# Fitting a minibinder to a YqcC family protein

How can a small protein cover an oily patch while also satisfying the polar groups around it? This site on the target, a YqcC family protein from Alteromonadaceae, combines aromatic and aliphatic helix surfaces with exposed loop backbone and charges of both signs. The starting binder is a helical protein of 85 residues. All structures and binding outcomes here are computed predictions, not measurements.

Target sequence: MQARYSHYAMLADAVLEIEREMRRLALWTPEGSENVPTAQQLSSTEPFCIDTLHFPQWIQFVLLEKIRVLIEADAELPARSDIAPMAEEYFRPIPLSTDRLVEMIRELDRLITEA

Starting binder: MSEEDLIDRAFNGLGYFFMQMNEIESLEELEKWRKALKEAYEKMKKASKSGSKYLKRQFKLVEKLYEDFLKDYKKIKKKLEKKEQ

Each candidate makes substitutions in the template, meaning the best design so far, and is compared with it. Residues belong to the binder unless marked as the target's.

## Asp5Tyr, Phe11Met, Trp33His

In helix 1, Asp5 grazes target His54 and Phe11 rests against target Phe55, Met86 and Tyr90. In helix 2, Trp33 covers target Pro47 and Phe48. What happens with tyrosine, methionine and histidine in their places?

Prediction: The modelled interaction gets much weaker. Tyr5 finds no lasting partner, Met11 loses target Tyr90, and His33 only brushes target Pro47. Reduced aromatic packing is a likely cause.

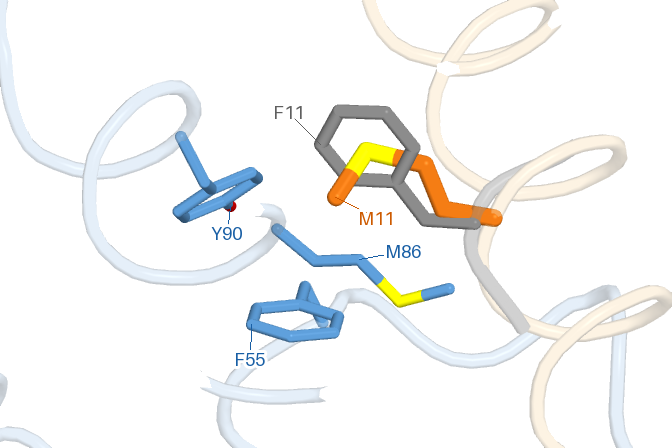
Phe11Met beside target Phe55, Met86 and Tyr90, with the old side chain gray, the new one orange and target residues blue. These views use one predicted model apiece and draw its polar contacts as dashes; a bond that most other predictions lack is treated as absent in the text.

## Glu4Leu, Asp5Lys, Met19Leu

Along helix 1, Glu4 hydrogen-bonds to target Tyr90, Asp5 skims target His54, and Met19 sits among target Trp58, Leu63, Lys66 and Pro78. How do two leucines and a lysine fare?

Prediction: The combination is predicted to improve binding and becomes the template. Leu4 lies against target Tyr90, Lys5 hydrogen-bonds to the backbone of target Asp51, and Leu19 keeps methionine's partners while adding target Ser81. The leucines may fit these largely nonpolar surfaces better, though no substitution is tested alone.

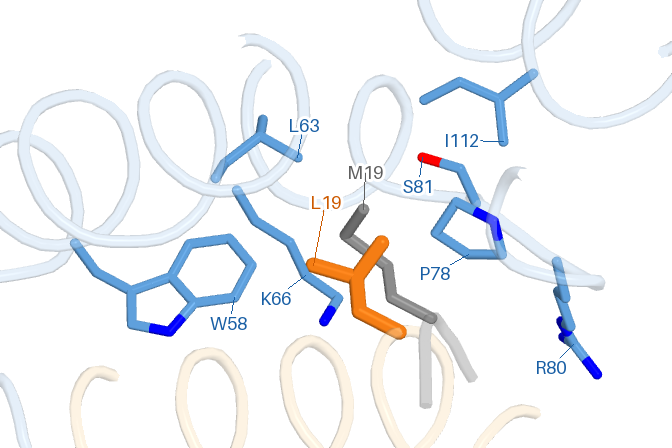
Met19Leu among target Trp58, Leu63, Lys66, Pro78 and Ser81.

## Lys5Leu, Arg9Lys, Tyr16Leu

Lys5 bonds to the backbone of target Asp51, Arg9 pairs with that residue's charge, and Tyr16 contacts target Trp58 and Val62. Do these helix 1 substitutions matter?

Prediction: They are predicted to be harmless but bring no gain, so the template stays. Both links to target Asp51 go and the leucines make only faint contact. New packing, including Lys9 against target Phe48, may compensate.

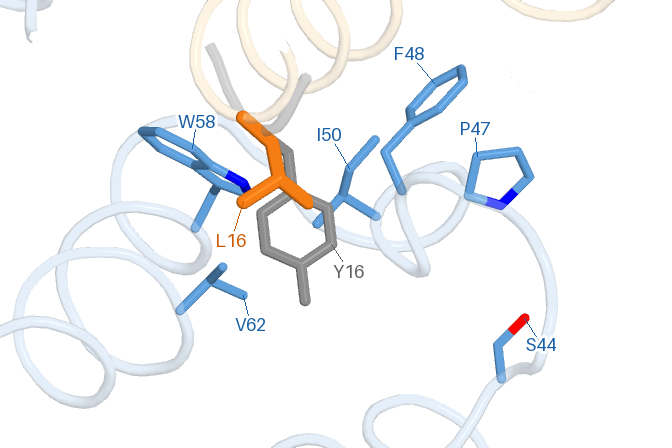
Tyr16Leu near target Pro47, Trp58 and Val62.

## Ile7Ala, Asp8Leu, Glu39Met

Ile7 leans on target Tyr90, while Asp8 hydrogen-bonds to the target's His54, Tyr90 and Phe55 backbone. Glu39, in helix 2, has no stable target contact. What follows from alanine, leucine and methionine here?

Prediction: This candidate is predicted to impair binding severely, and it cannot be placed reliably on the target. Leucine cannot make aspartate's hydrogen bonds and alanine offers less surface, so either may contribute.

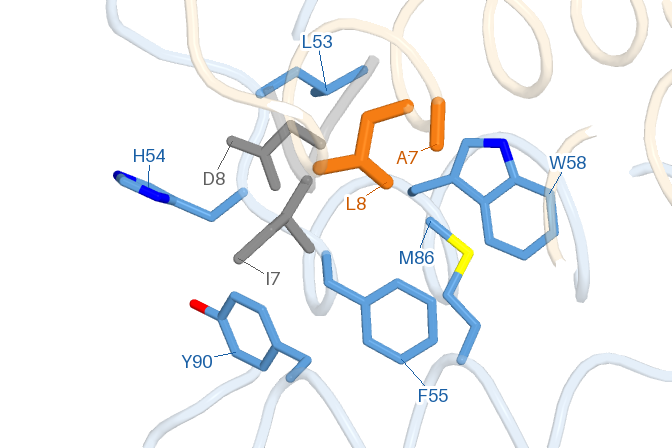
Asp8Leu and Ile7Ala near target His54, Phe55 and Tyr90.

## Asp8Leu, Leu19Glu

What if the hydrogen-bonding Asp8 becomes leucine while Leu19, nestled against target Trp58, Leu63 and Pro78, becomes glutamate?

Prediction: The modelled interaction becomes far weaker, with no dependable bound arrangement. The chemistry is probably mismatched twice, with a hydrocarbon facing polar partners and a charge facing oily ones.

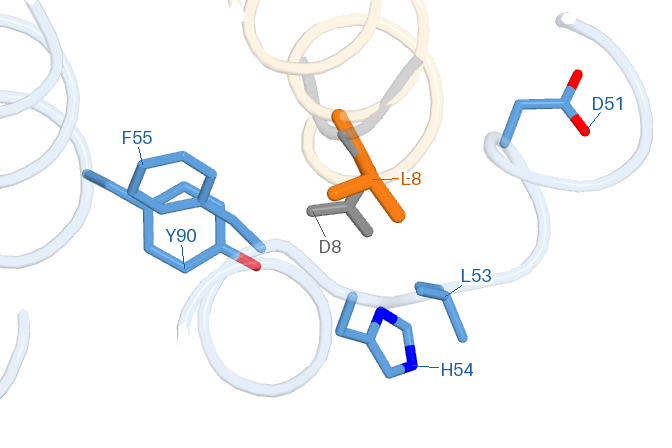
Asp8Leu, laid onto the template's pose, near target His54, Phe55 and Tyr90.

## Lys5Phe, Gly15Val, Tyr54Trp

Lys5 bonds to the target's Asp51 backbone, and Gly15 lightly meets target Trp58, Ile83 and Met86. In helix 3, Tyr54 bonds to the target's Tyr90 backbone and touches target Pro93. How do bulkier residues fare?

Prediction: Together they are predicted to be very harmful, leaving the binder's position uncertain. Valine may crowd a close approach, and tryptophan lacks tyrosine's hydroxyl, but both explanations are conjecture.

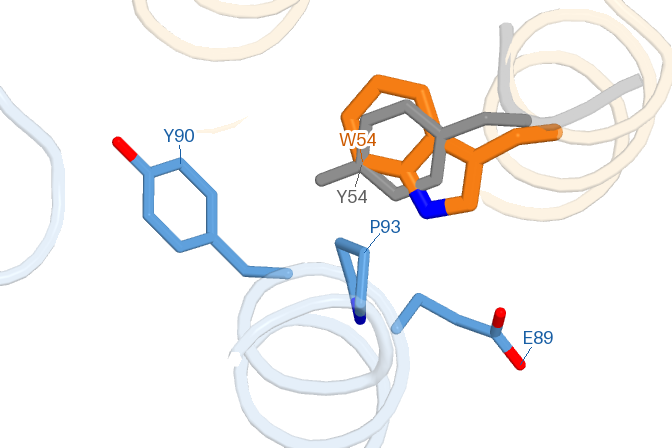
Tyr54Trp, laid onto the template's pose, near target Glu89, Tyr90 and Pro93.

## Leu4Glu, Arg57Lys

Leu4 contacts target Tyr90, and Arg57 in helix 3 forms a salt bridge with target Glu89 beside target Arg92. What comes of restoring glutamate and exchanging one positive residue for another?

Prediction: A much weaker modelled interaction results. Glu4 scarcely reaches target Tyr90, which also loses its contacts with Ile7 and Asp8. Lys57 gives up the salt bridge yet stays near the positive target Arg92, suggesting that charge alone does not replace arginine's reach and shape.

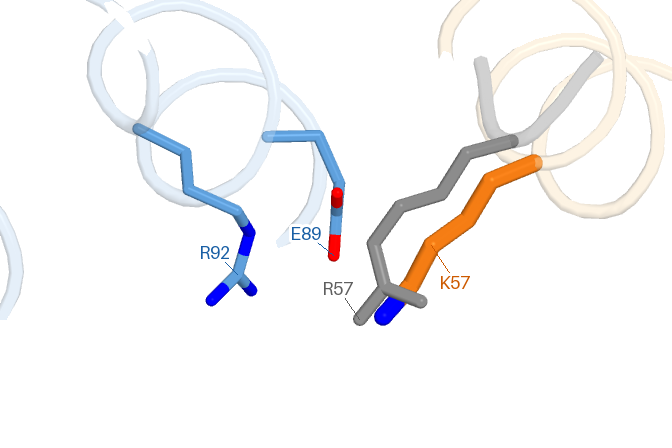
Arg57Lys beside target Glu89 and Arg92.

## Gln20Val, Leu65Phe

Gln20 in helix 1 grazes target Lys66, and Leu65 in helix 3 rests on target Met86. What do valine and phenylalanine do here?

Prediction: The modelled interaction gets stronger, and both substitutions enter the template. Val20 settles against target Lys66, although Leu19 loses that contact, and Phe65 spans target Asp82, Pro85 and Met86. Broader nonpolar coverage plausibly explains the gain.

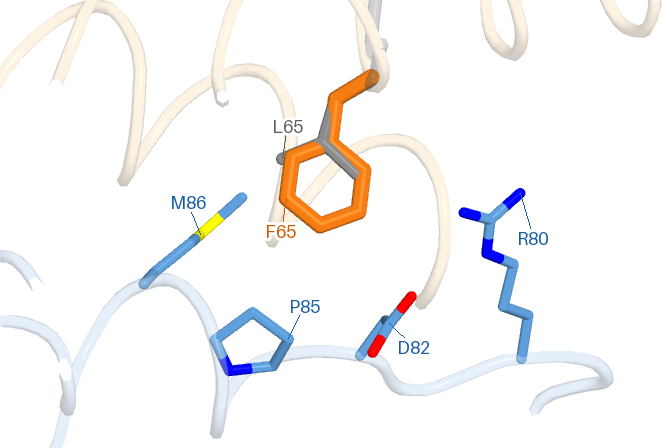
Leu65Phe beside target Asp82, Pro85 and Met86.

## Asn12Phe, Phe18Asp

Midway along helix 1, Asn12 hydrogen-bonds to the target's Leu53 backbone and touches target Ile50 and Trp58. Phe18 lies along target Arg80. What if the first gains a ring and the second a negative charge?

Prediction: The pair is predicted to impair binding greatly. Asp18 gains a salt bridge to target Arg80 but approaches the negative target Asp82. Phe12 contacts target Ile50 and Phe55 without the backbone bond, a loss the new salt bridge may not repay.

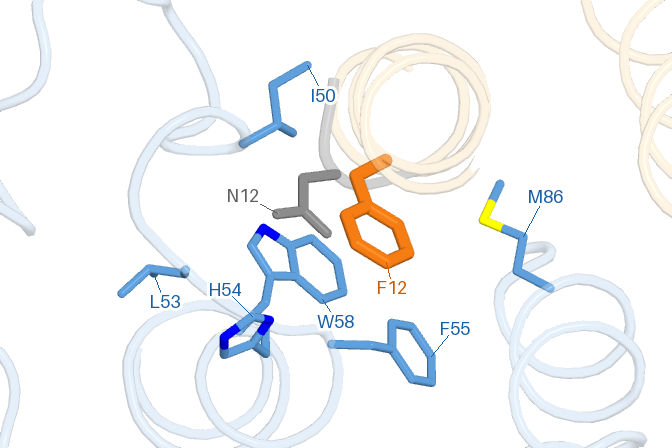
Asn12Phe among target Ile50, Leu53, Phe55 and Trp58.

## Gly15Ala, Tyr16Leu, Ser50Thr

Gly15 skims target Trp58, Ile83 and Met86, Tyr16 contacts target Trp58, Val62 and Lys66, and Ser50 in helix 2 has no regular target partner. How do alanine, leucine and threonine compare?

Prediction: The modelled interaction gets weaker. Ala15 presses on target Trp58 and Met86, Leu16 meets target Phe48 and Trp58, and Thr50 stays unengaged. Asn12 loses target Ile50, so a small shift of helix 1 may be responsible.

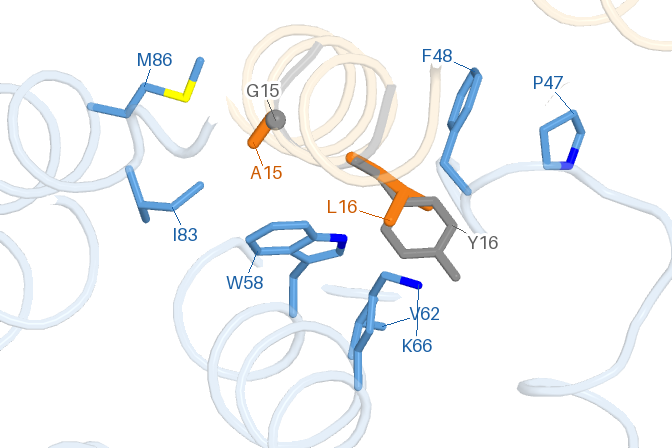
Tyr16Leu and Gly15Ala near target Phe48, Trp58, Val62 and Met86.

## Asn12Gln, Arg57Gln

Asn12 bonds to the target's Leu53 backbone, and Arg57 pairs with target Glu89. What does glutamine do at both positions?

Prediction: It is predicted to be highly harmful. Gln12 makes only glancing contacts, and Gln57 has no steady partner. One extra methylene at position 12 probably misplaces the amide, though the missing salt bridge could matter too.

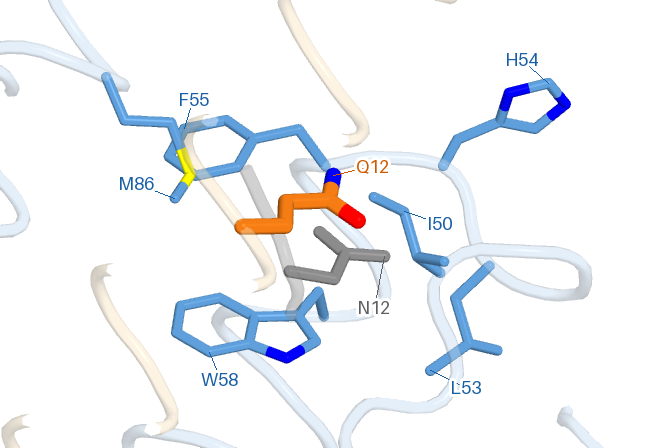
Asn12Gln near target Ile50, Leu53 and Trp58.

## Leu19Asp, Val20Gly, Phe65Tyr

Leu19 sits among target Trp58, Leu63, Pro78 and Ser81, Val20 meets target Lys66, and Phe65 covers target Asp82, Pro85 and Met86. What is the effect of aspartate, glycine and tyrosine?

Prediction: The modelled interaction weakens sharply, and no trustworthy complex emerges. Burying aspartate is likely costly, and glycine may loosen the helix. Tyrosine's share cannot be separated.

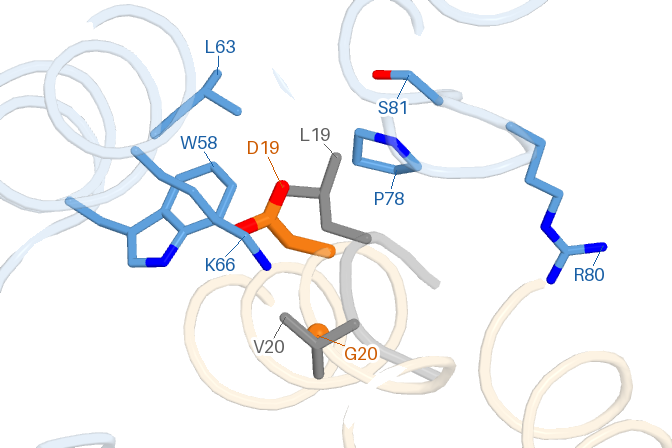
Leu19Asp and Val20Gly near target Trp58, Leu63, Lys66 and Pro78.

## Leu4Arg, Gly15Ala, Phe65Ser

Leu4 touches target Tyr90, Gly15 lies just within reach of target Trp58, and Phe65 covers target Pro85 and Met86. What happens when the first two grow and the third shrinks?

Prediction: Binding is predicted to be strongly impaired. Arg4 hydrogen-bonds to target Tyr90, but Ile7 and Asp8 lose their hold on that residue. Ala15 meets target Trp58, while Ser65 hardly reaches target Met86. Lost packing on both helices is a plausible cause.

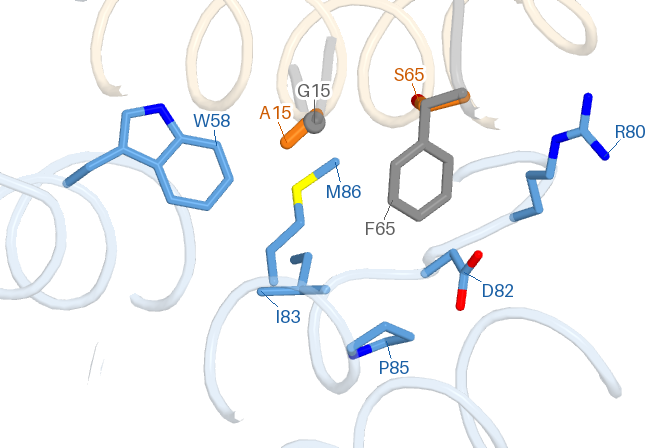
Phe65Ser and Gly15Ala near target Trp58, Pro85 and Met86.

## Asn12Met, Tyr16His, Phe18Arg

Asn12 bonds to the target's Leu53 backbone, Tyr16 contacts target Trp58, Val62 and Lys66, and Phe18 flanks target Arg80. How do methionine, histidine and arginine fare?

Prediction: The modelled interaction is far weaker. Met12 packs without the hydrogen bond, His16 loses target Trp58, and Arg18 puts a positive charge beside target Arg80. Asp8 also loses its bond to the target's Phe55 backbone, so lost anchoring and repulsion may combine.

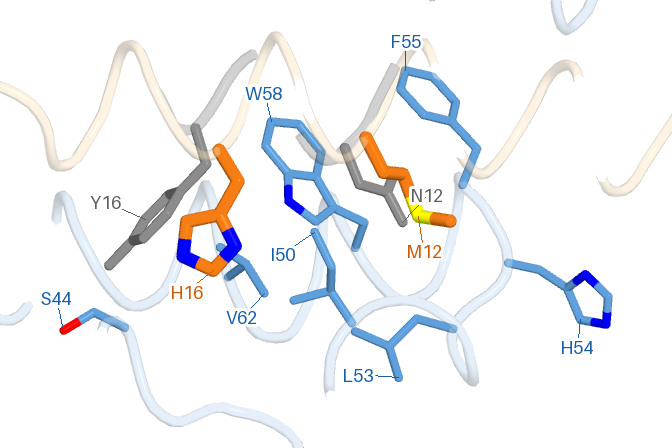
Asn12Met and Tyr16His near target Ile50, Leu53, Trp58 and Val62.

## Leu4Phe, Asn12Ile, Leu19Thr

Leu4 meets target Tyr90, Asn12 holds the target's Leu53 backbone, and Leu19 adjoins target Trp58 and Leu63. What do phenylalanine, isoleucine and threonine change?

Prediction: These substitutions are predicted to be very harmful. Phe4 has no lasting contact, Ile12 gains nonpolar neighbours but lacks the backbone bond, and Thr19 only brushes the target. Nonpolar surface apparently needs a matching shape and location.

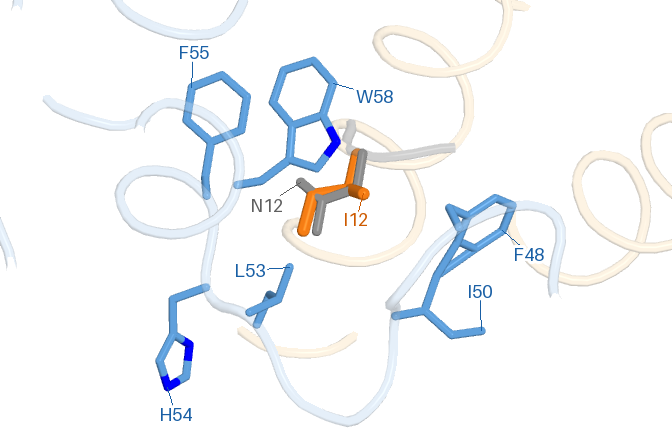
Asn12Ile among target Phe48, Leu53, Phe55 and Trp58.

## Asp8Phe, Asn12Ile, Leu19Asn

Asp8 and Asn12 bond to the target's backbone at Phe55 and Leu53, while Leu19 contacts target Trp58 and Leu63. What if this polar and nonpolar pattern is reversed?

Prediction: The reversal is predicted to impair binding severely, and the binder has no reliable placement. It probably removes both backbone anchors while putting an amide in oily surroundings.

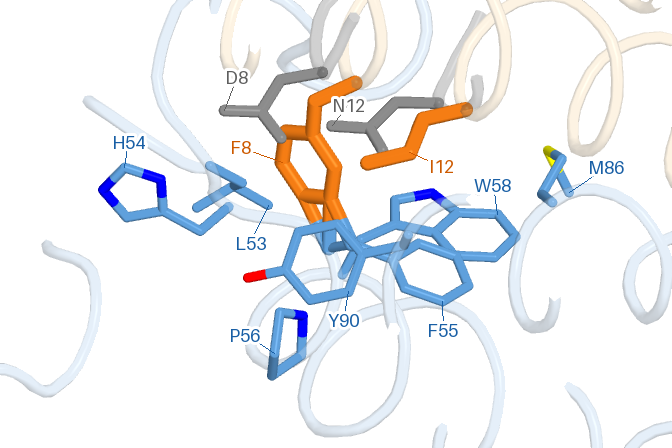
Asp8Phe and Asn12Ile near target Leu53, His54, Phe55 and Trp58.

## Asp8Asn, Phe11Leu, Asn12Gly

Asp8 and Asn12 hydrogen-bond to the target's Leu53 to Phe55 stretch, and Phe11 contacts target Phe55, Met86 and Tyr90. What results from a neutral amide and two smaller residues?

Prediction: The modelled interaction gets much weaker. Asn8 and Gly12 make only slight contact, and Leu11 keeps just target Met86. The cluster seems to lose its hydrogen bonding and aromatic packing together.

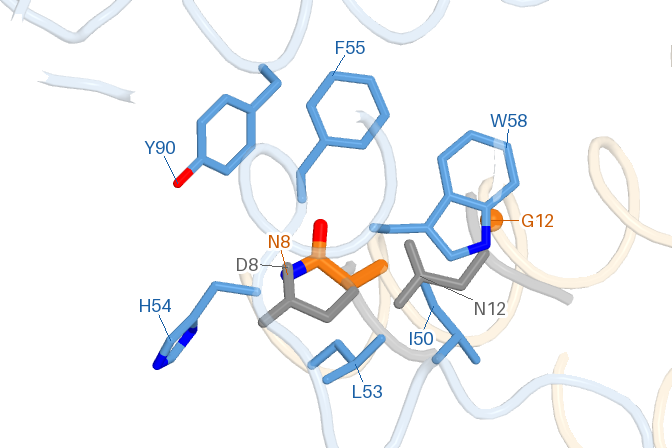
Asp8Asn and Asn12Gly near target Leu53, His54, Phe55 and Tyr90.

## Asp8Phe, Lys32Val, Gln58Ile

Asp8 bonds to target His54, Phe55 and Tyr90, Lys32 in helix 2 grazes target Pro47, and Gln58 in helix 3 bonds to the target's Glu89 backbone. How do three nonpolar replacements fare?

Prediction: They are predicted to be strongly harmful. All three find packing partners: Phe8 on target Phe55 and Tyr90, Val32 on target Pro47, and Ile58 on target Glu89. These probably cannot offset losing Asp8's bonds and the contacts of Ile7 and Phe11 with target Tyr90.

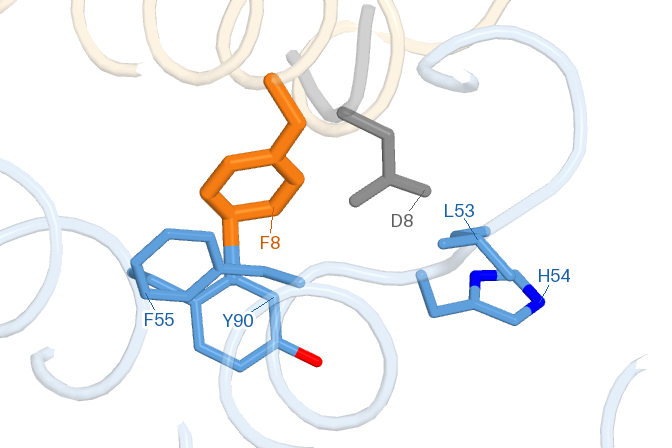
Asp8Phe beside target His54, Phe55 and Tyr90.

## Lys5Glu, Gln58Ala, Asp68Glu

Lys5 and Gln58 bond to the target's backbone at Asp51 and Glu89, and Asp68 in helix 3 pairs with target Arg80. What do two glutamates and an alanine bring?

Prediction: The set is predicted to be helpful and becomes the template. Glu5 and Ala58 make no steady contact, so those two backbone bonds appear dispensable. Glu68 keeps the salt bridge, though near the negative target Asp82. Asp72 now also pairs with target Arg80, and Tyr54 gains packing against target Tyr90. These additions may help, but the contacts do not fully explain the gain.

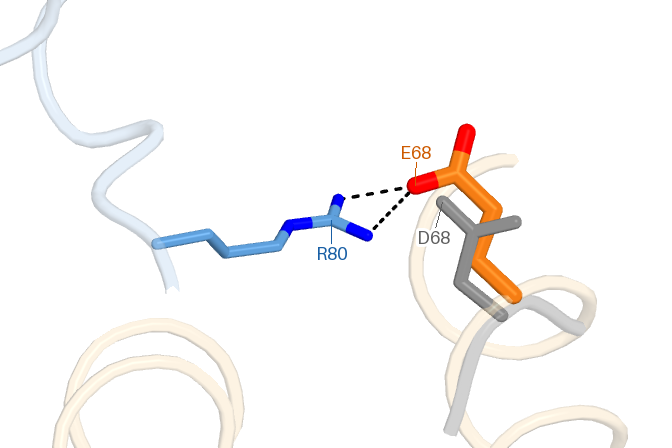
Asp68Glu beside target Arg80.

## The resulting design

The best design carries Glu4Leu, Asp5Glu (by way of lysine), Met19Leu, Gln20Val, Gln58Ala, Leu65Phe and Asp68Glu. Its modelled interaction is far stronger than the starting binder's, and its interface is predicted with confidence.

Final binder: MSELELIDRAFNGLGYFFLVMNEIESLEELEKWRKALKEAYEKMKKASKSGSKYLKRAFKLVEKFYEEFLKDYKKIKKKLEKKEQ

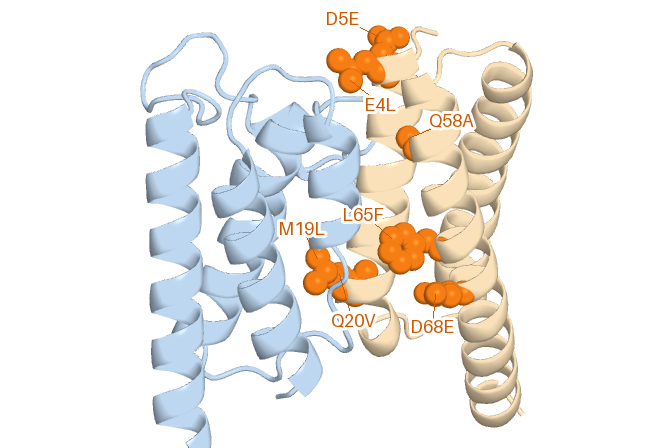
The final complex, with the target pale blue, the binder pale orange and side chains that differ from the start as orange spheres.

## What does this target want from a binder?

The predictions favor short polar anchors surrounded by well-fitted nonpolar residues, although individual roles are inferred from grouped substitutions. Asp8 bonds to the target's His54 and Phe55 backbone, and Asn12 to the target's Leu53 backbone. Every candidate replacing either is predicted to bind much more weakly.

Around them, the models favor Leu4 and Ile7 against target Tyr90, aromatic Phe11 against target Phe55 and Met86, and tiny Gly15 where the proteins approach closely. Leu19 suits target Trp58 and Leu63, Val20 suits the hydrocarbon stem of target Lys66, and Phe65 covers target Pro85 and Met86. At the rim, they favor Tyr54 by target Tyr90, Arg57 opposite target Glu89, and Phe18 with acidic residues at 68 and 72 around target Arg80. Positions 5 and 58 need no direct contact.

The predictions argue against trading the anchors for oily side chains, putting polar or charged residues at 19, charging position 18, enlarging position 15, or shrinking the rings at 11 and 65.